# Antibody Fv designs against a YgiT-type zinc finger protein

The target was a YgiT-type zinc finger protein from Moorella, possibly a single domain of it.

Target sequence: MGGSQVKRYCYWCDKDVDYRTVEKVATVEIRGVRVAYPAKIALCCECGKEIYVPGFDDANIENAQRAYREKVEKGYA

Starting Fv, numbered sequentially along each chain: VH: EVQLQQSGTVLARPGASVKMSCEASGYTSKNYDIHWLKKRPGQGLEWIGTIRMAFLDTSYNQRFKGKAKLTAVTSTSTAYMELSSLTNEDSAVYYCTRGVTGPFIKDVLYYWGQGTTLTVSS VL: DIQMTQTTSSLSASLGDRVTISCRASQDISNLLTWYQQKPDGTVKLLIYYASDLKSGVPSRFSGSGSGTDYSLTISNLEQEDVANYFCQQGDELPYTFGGGTKLEIK

A model of the two together, with the target as the first chain:
């Protein structure tokens, strides 16, 4: 079992850290509409708090926006 | 290394409107909020409202609805606040701040701009 | 709105002293209490979050305590660089509200 991942900055620890990934269904309210979407979340291995990983946040936002559009569009179909 | 650079000092007359800016730079997520705060001498900070950069939606303190309007341009990572119908009560230092978003860390204002001074003179 | 009260608006102390700054909420805020330091040049720095968790990089002479409605910031072994305005913020409910601040000076 090899491979290393790029460390990412944790602003709570004020340094670059290793992180672990959690996948879950998250919810958010967008313009009054509550939607559920698949989310990939990075957690700091040192403090356990959520940290920024470029590809994760962008995908999570896009999934939330897609869920919102689908819910709004089906509401009118 | 996130930095918030606010626009410069504003002198305005009663009844006017002003628009100030807050540019975010450095190492950053798109999933963040910009909060705006008001500081008058001898008083504590007041939270004006928030704009969520990911969705460009806003939340306002009831006291500032109709007074403040929050907008943003994501391509330049810049948030804006417009204050309308200015009175002497609007004379203050205004801060933009950026919070950290997460399931266990809420409502902590981690990065602060330098402040924009607004003086409304009669 | 939750009112946050810092009854001491200014405080004078000597180098090496231990000082305590109090912050009281008008209702239970479940330890969602943050302490900030604003230096004389205007820069603001997070010190403590969740009432007692020290942000990494902040000297260990800073500590936070309290629960419910009553919270405190303690600075041990006071140094010249600690001259600043210290204020609390509750994050339990909107609108976020702040204490009026306590300005710390060195005699």
């Amino acid at each position: 079992m090899g491979g290393s991942q790029v460390k990412r900055y944790c602003y709570w620890c004020d340094k670059d850290v290793d992180y672990r990934t959690v996948e879950k269904v998250a919810t958010v309210e967008i313009r009054g509409v509550r939607v559920a979407y698949p989310a990939k979340i990075a957690l700091c291995c040192e403090c356990g708090k959520e940290i920024y990983v470029p590809g994760f946040d962008d995908a999570n936002i896009e999934n939330a926006q897609r869920a919102y559009r689908e819910k709004v569009e089906k509401g009118y179909a | 290394e996130v930095q918030l650079q606010q626009s410069g000092t504003v002198l305005a007359r009663p009844g006017a409107s002003v628009k100030m800016s807050c540019e975010a730079s450095g190492y950053t997520s798109k999933n963040y909020d910009i909060h705006w705060l008001k500081k008058r001498p001898g008083q504590g900070l007041e939270w004006i409202g928030t704009i969520r950069m990911a969705f460009l939606d806003t939340s306002y303190n009831q006291r500032f609805k109709g007074k403040a309007k929050l907008t943003a341009v994501t391509s330049t990572s810049t948030a804006y606040m417009e204050l309308s119908s200015l009175t002497n009560e609007d004379s203050a230092v205004y801060y933009c701040t950026r919070g950290v978003t997460g399931p266990f860390i809420k409502d902590v204002l981690y990065y602060w701009g330098q402040g924009t001074t607004l003086t409304v003179s009669s | 709105d939750i009112q946050m009260t810092q009854t001491t608006s200014s405080l004078s102390a000597s180098l090496g002293d231990r000082v305590t700054i109090s912050c009281r909420a008008s209702q239970d805020i479940s330890n969602l209490l943050t302490w900030y330091q604003q230096k004389p040049d205007g820069t603001v720095k997070l010190l403590i979050y969740y009432a007692s968790d020290l942000k990494s990089g902040v000297p260990s002479r800073f500590s936070g305590s309290g629960s419910g409605t009553d919270y405190s910031l303690t600075i041990s072994n006071l140094e010249q660089e600690d001259v600043a305005n210290y204020f609390c913020q509750q994050g339990d409910e909107l609108p976020y509200t702040f204490g009026g601040g306590t300005k710390l000076e060195i005699k």

All structures and binding changes here were predicted rather than measured, with each variant judged by a model's score for its interface.

## Heavy-chain Y32F

Y32F, in CDR-H1, gave a large predicted gain over the starting design and became the incumbent. Neither tyrosine nor phenylalanine made a lasting target contact here, and the changes appeared elsewhere. In CDR-H3, heavy-chain P103 settled against target A39 and I41, and F104 against target K24, while light-chain S56 stopped packing against target C13. Removing the hydroxyl may have helped indirectly, by letting CDR-H3 sit against the target's strands.

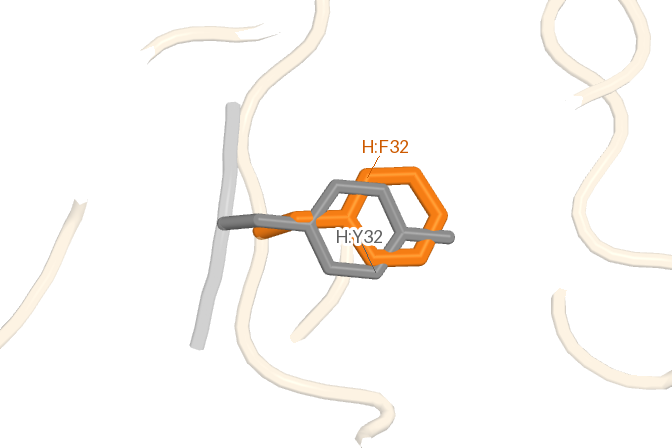
Heavy-chain Y32F, with the old side chain gray and the new one orange; target residues, blue in these close-ups, are too distant to appear. The close-ups each come from a single predicted structure, whose polar contacts are dashed; the discussion ignores those that don't recur across predictions.

## Heavy-chain V100Q

V100Q, in CDR-H3, ranked lower than the incumbent. Valine had rested against target Y11 and W12, whereas glutamine held neither. A compact nonpolar side chain probably suited these aromatic loop residues better than a flexible amide, which is costlier to remove from water.

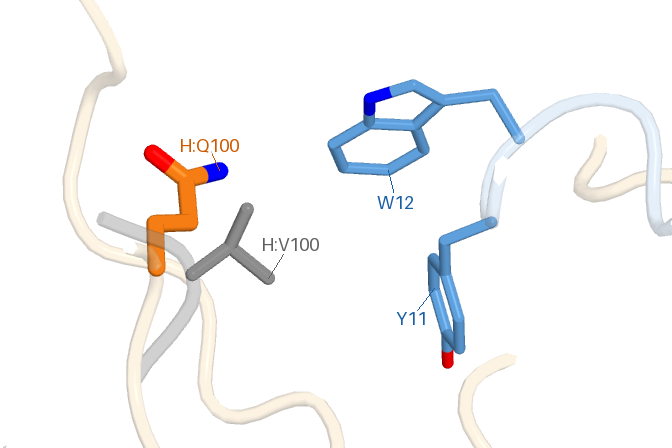
Heavy-chain V100Q beside target Y11 and W12.

## Heavy-chain F104L

F104L, also in CDR-H3, was far inferior by the score. Phenylalanine had spread across target strand residues K24, V25, A26 and I41, with a backbone hydrogen bond to target E50. Leucine kept that bond and lay against I41 and E50, but gave up the K24–A26 stretch. Heavy-chain V100 also lost target W12. Hydrophobicity alone seemed insufficient where a broad, flat ring had covered the surface.

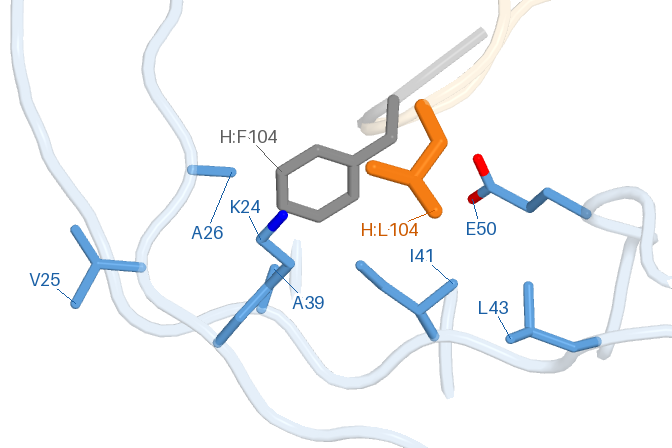
Heavy-chain F104L among target K24, V25, A26, A39, I41, L43 and E50.

## Heavy-chain A54K

A54K, in CDR-H2, produced a large predicted loss. Alanine had fitted against I61 on the target helix, and lysine found no stable partner. Its neighbours suffered too: heavy-chain R52 lost its hydrogen bond to the target E29 backbone, and F55 lost both its packing with target I30 and its backbone hydrogen bond to target R31. A long, charged side chain at this close nonpolar contact plausibly displaced the loop.

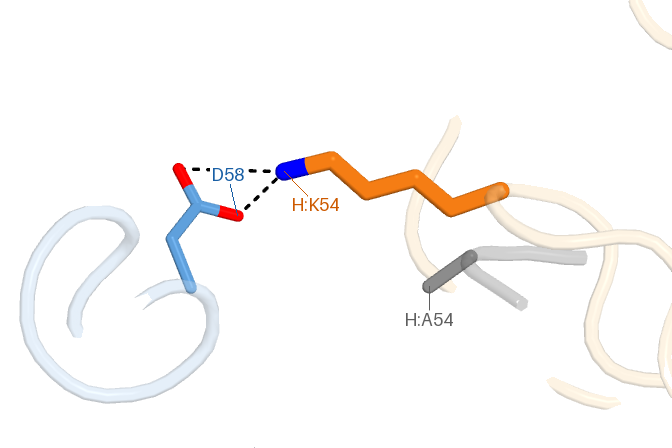
Heavy-chain A54K near target D58, with the old binder overlaid on the new pose.

## Heavy-chain P103N

P103N, in CDR-H3, ranked far below the incumbent. Proline had nestled against target A39 and I41, but asparagine only grazed target E50, and heavy-chain F104 came away from target K24, A26 and I41. A new hydrogen bond from heavy-chain T28 to target Y52, and packing of I105 against target W12 and K49, did not compensate. Proline's ring restricts the backbone, so it may have both supplied nonpolar surface and positioned F104.

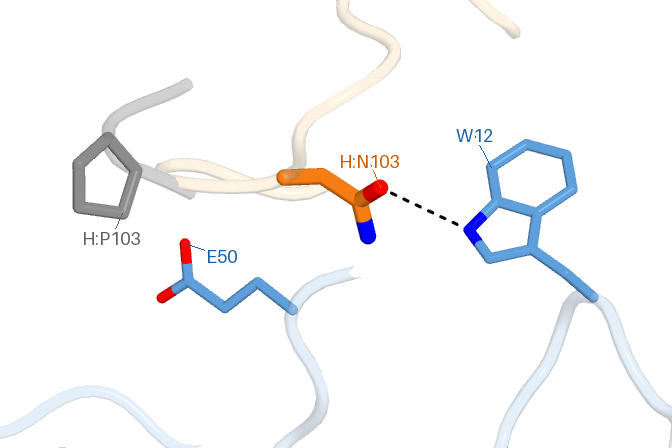
Heavy-chain P103N near target W12 and E50, with the old binder superimposed on the new pose.

## Heavy-chain F104I

F104I was expected to reduce affinity sharply. The model could not place this variant on the target with confidence, so no new contacts could be compared with phenylalanine's hold on target K24, V25, A26 and I41. Together with leucine, isoleucine suggested that a smaller aliphatic side chain could not replace the ring.

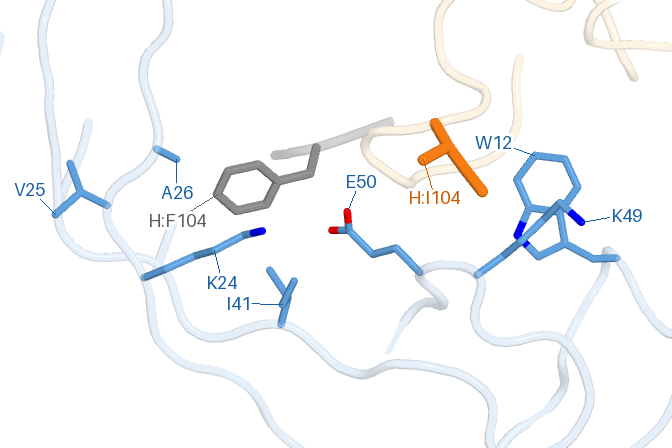
Heavy-chain F104I laid onto the earlier design's pose, among target W12, K24, V25, A26, I41, K49 and E50.

## Heavy-chain S29F

S29F, in CDR-H1, was about level by the score, and the incumbent stayed. Serine had touched target Y52 and hydrogen-bonded to target D57, while phenylalanine made no persistent contact. However, heavy-chain N31 gained a hydrogen bond to target Y52, and F32 moved against the same ring. These contacts may have offset the lost ones.

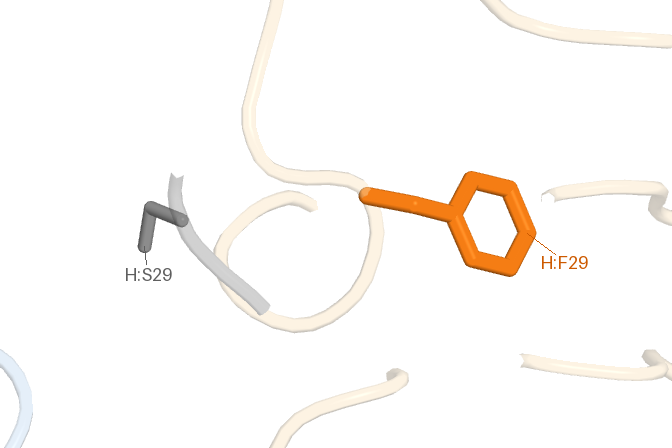
Heavy-chain S29F, with the old binder overlaid on the new pose and no target residue near enough to draw.

## Heavy-chain R52L

R52L, in CDR-H2, brought a large predicted loss. Arginine had donated a hydrogen bond to the backbone of target E29. Leucine's side chain cannot do that, and it merely brushed target V28. Heavy-chain F55 gained packing with target V28 and I61, and F104 with target E50, but F55 lost its backbone bond to target R31 and P103 left target A39. Arginine therefore appeared to anchor the loop in a way that added nonpolar contact could not replace.

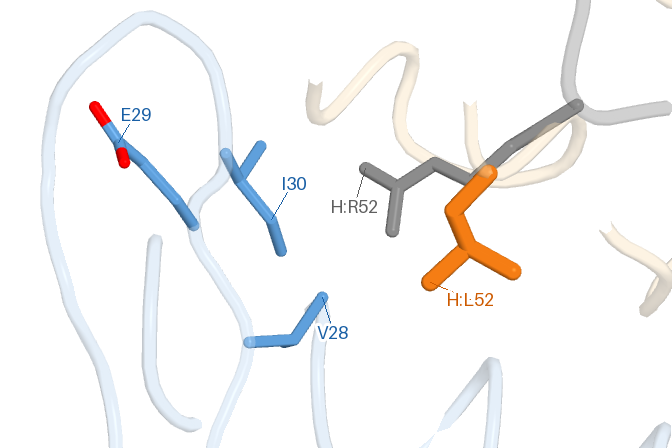
Heavy-chain R52L beside target V28, E29 and I30.

## Heavy-chain P103K

P103K was far inferior to the incumbent by the score. Like asparagine, lysine gave up target A39 and I41 and only skimmed target E50, forming no salt bridge despite the opposite charges. Heavy-chain F104 again lost target K24, A26 and I41. Gains by heavy-chain V108 at target W12 and light-chain S56 at target C13 were not enough. The repeated pattern supported the idea that proline held its neighbour in place.

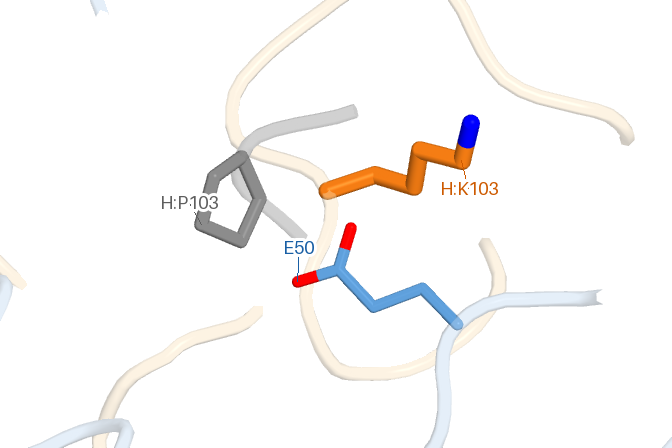
Heavy-chain P103K near target E50, with the old binder laid onto the new pose.

## Heavy-chain K30R

K30R, in CDR-H1, ranked higher and was carried forward with Y32F as the new incumbent. Lysine had been in marginal contact with target D58, and arginine was just as loosely associated with target D57 and I61. Heavy-chain I105 gained packing against target W12. The mutation kept a positive charge near acidic target residues, but these contacts did not clearly explain the improvement.

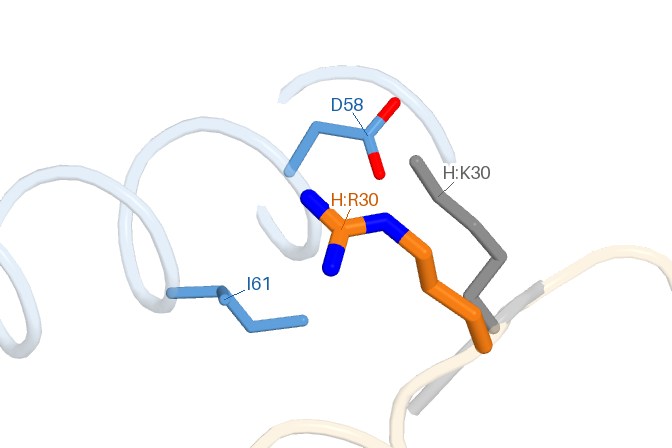
Heavy-chain K30R near target D58 and I61.

## Heavy-chain R52Q

R52Q ranked much lower than the incumbent. Glutamine can donate hydrogen bonds, yet it neither kept arginine's bond to the target E29 backbone nor made another steady contact. As with leucine, heavy-chain F55 lost its bond to target R31 and P103 lost target A39, and this time N31 also stopped packing against target D57. Heavy-chain F55, T101 and P103 instead met target V28, Y52 and E50, respectively. Both replacements pointed to a need for arginine's reach and guanidinium group.

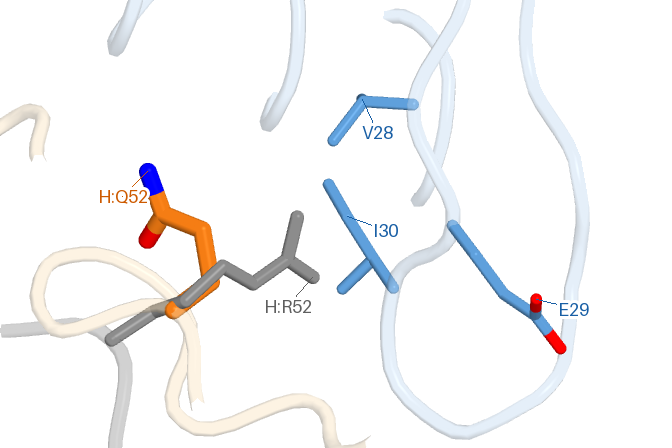
Heavy-chain R52Q beside target V28, E29 and I30.

## Heavy-chain F55M

F55M, in CDR-H2, was a predicted loss. Phenylalanine had bridged target I30, on a strand, and A64 and Q65, on the helix, while its backbone hydrogen-bonded to target R31. Methionine sustained none of this. Although also hydrophobic, its narrow, flexible chain probably filled the space less well than a rigid ring.

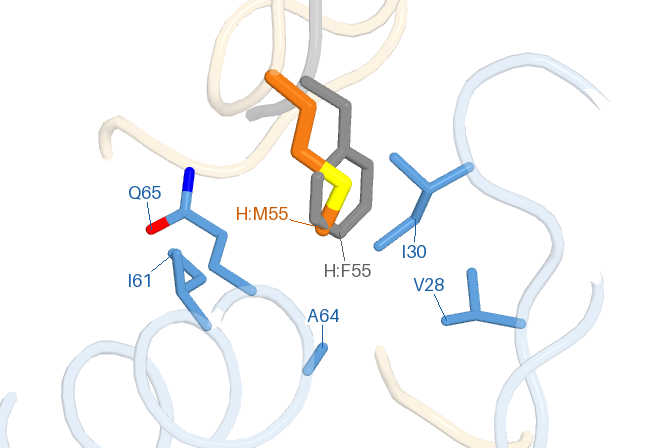
Heavy-chain F55M among target V28, I30, I61, A64 and Q65.

## Heavy-chain Y110M

Y110M, in CDR-H3, was expected to enhance affinity, and it joined Y32F/K30R in the incumbent. Tyrosine had hydrogen-bonded to the target Y11 backbone and leaned against target W12. Methionine gave up the bond but kept W12, which light-chain Y50 now contacted too. The hydrogen bond was apparently dispensable, and the more pliable side chain may have let both chains close around the tryptophan.

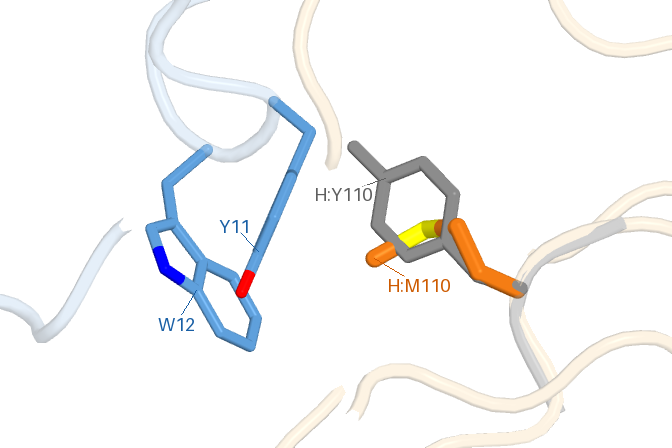
Heavy-chain Y110M beside target Y11 and W12.

## Heavy-chain N31Y

N31Y, in CDR-H1, was inferior by the score. Both side chains lay against D57 and I61 on the target helix, but only asparagine hydrogen-bonded to D57. The larger ring reached no new partner, so losing the well-placed amide was the likely cost.

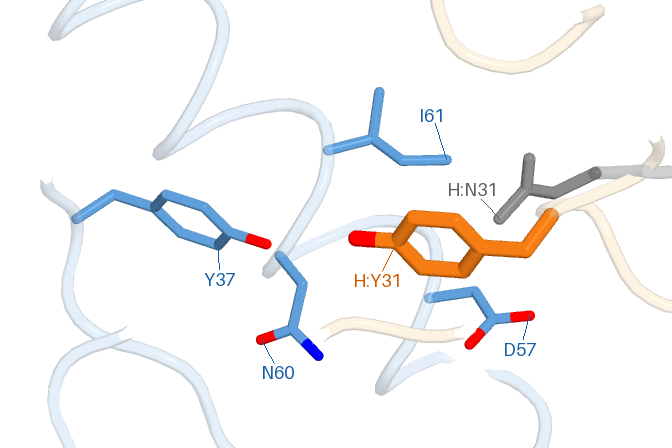
Heavy-chain N31Y among target Y37, D57, N60 and I61.

## Heavy-chain T101K

T101K, in CDR-H3, gave a large predicted loss. Threonine had made only a glancing contact with target Y11, whereas lysine formed a salt bridge with target E50 and rested against target Y52. Heavy-chain S29 gained packing with target D57, and light-chain K55 a hydrogen bond to the target Y11 backbone. However, heavy-chain P103 lost target A39 and I41, and N31 lost target I61. Accommodating lysine seemed to cost nonpolar packing that was worth more than the charge pair.

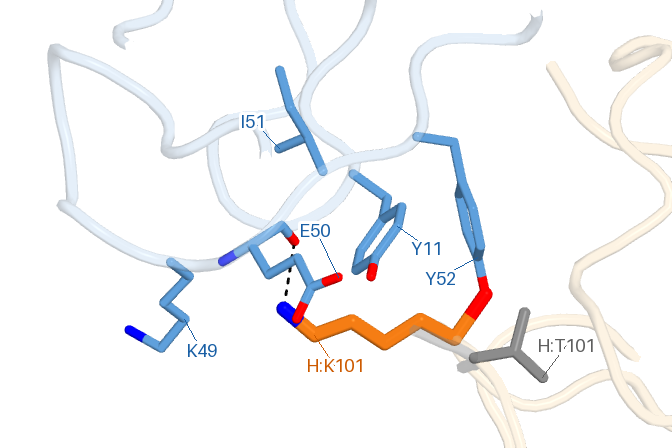
Heavy-chain T101K among target Y11, K49, E50, I51 and Y52.

## Heavy-chain V100Q on Y32F/K30R/Y110M

V100Q ranked lower on this background too. Valine had contacted target Y11 and W12. This time glutamine stayed against Y11 and added a backbone hydrogen bond to it, and heavy-chain Y111 also reached that target residue. Contact with W12 was lost in both V100Q designs, making it the likeliest shared cause.

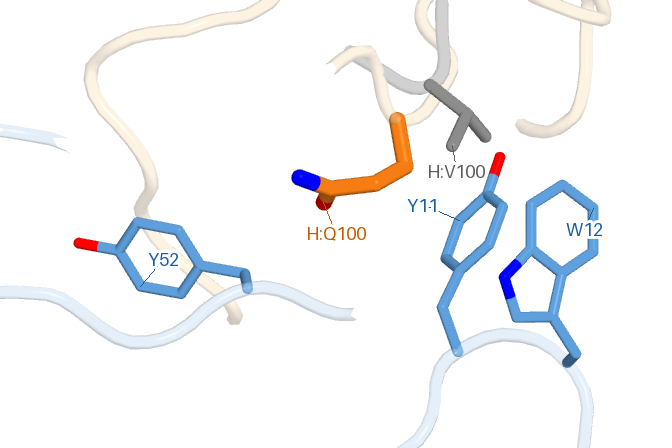
Heavy-chain V100Q near target Y11, W12 and Y52.

## Heavy-chain Y32F/K30R/Y110M

The best design overall carried heavy-chain Y32F/K30R/Y110M and an unchanged light chain. It ranked far higher than the starting design, with moderate confidence in its predicted interface.

Final sequences: VH: EVQLQQSGTVLARPGASVKMSCEASGYTSRNFDIHWLKKRPGQGLEWIGTIRMAFLDTSYNQRFKGKAKLTAVTSTSTAYMELSSLTNEDSAVYYCTRGVTGPFIKDVLMYWGQGTTLTVSS VL: DIQMTQTTSSLSASLGDRVTISCRASQDISNLLTWYQQKPDGTVKLLIYYASDLKSGVPSRFSGSGSGTDYSLTISNLEQEDVANYFCQQGDELPYTFGGGTKLEIK

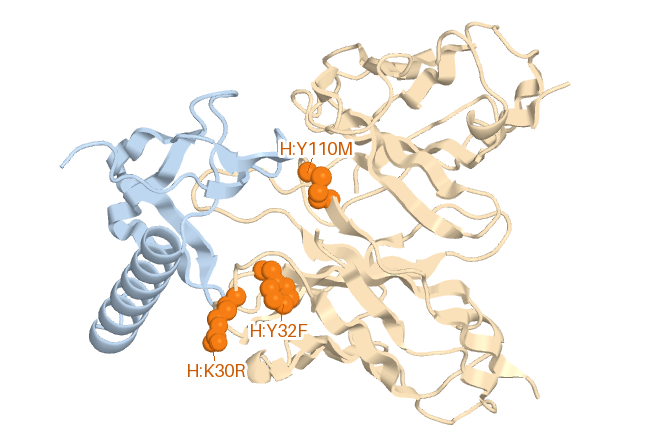
The whole final complex, with the target pale blue, the binder pale orange and the side chains that differ from the start as orange spheres.

## What the predictions favored against this target

On the target strands bearing K24, A26, A39 and I41, the predictions favored a rigid proline followed by an aromatic ring, heavy-chain P103 and F104. Polar or charged replacements for the proline and aliphatic replacements for the ring all brought large predicted losses.

Along target E29–R31 and the helix, they favored arginine at heavy-chain 52 to reach the E29 backbone, a small residue at 54 against I61, and phenylalanine at 55 to span I30, A64 and Q65. Asparagine at heavy-chain 31 supplied a useful hydrogen bond to target D57.

Around target W12, they favored nonpolar side chains, with valine over glutamine at heavy-chain 100 and methionine over tyrosine at 110. Heavy-chain I105 and V108 and light-chain Y49 and Y50 completed that cluster, and light-chain D53 formed a salt bridge with target K49, though none of these was varied.

At the margins, phenylalanine at heavy-chain 32 and arginine at 30 ranked higher with little direct contact, and position 29 tolerated phenylalanine. The predictions argued against lysine at heavy-chain 54, 101 or 103, and against trading established packing at target W12, A39 or I41 for a new hydrogen bond or salt bridge.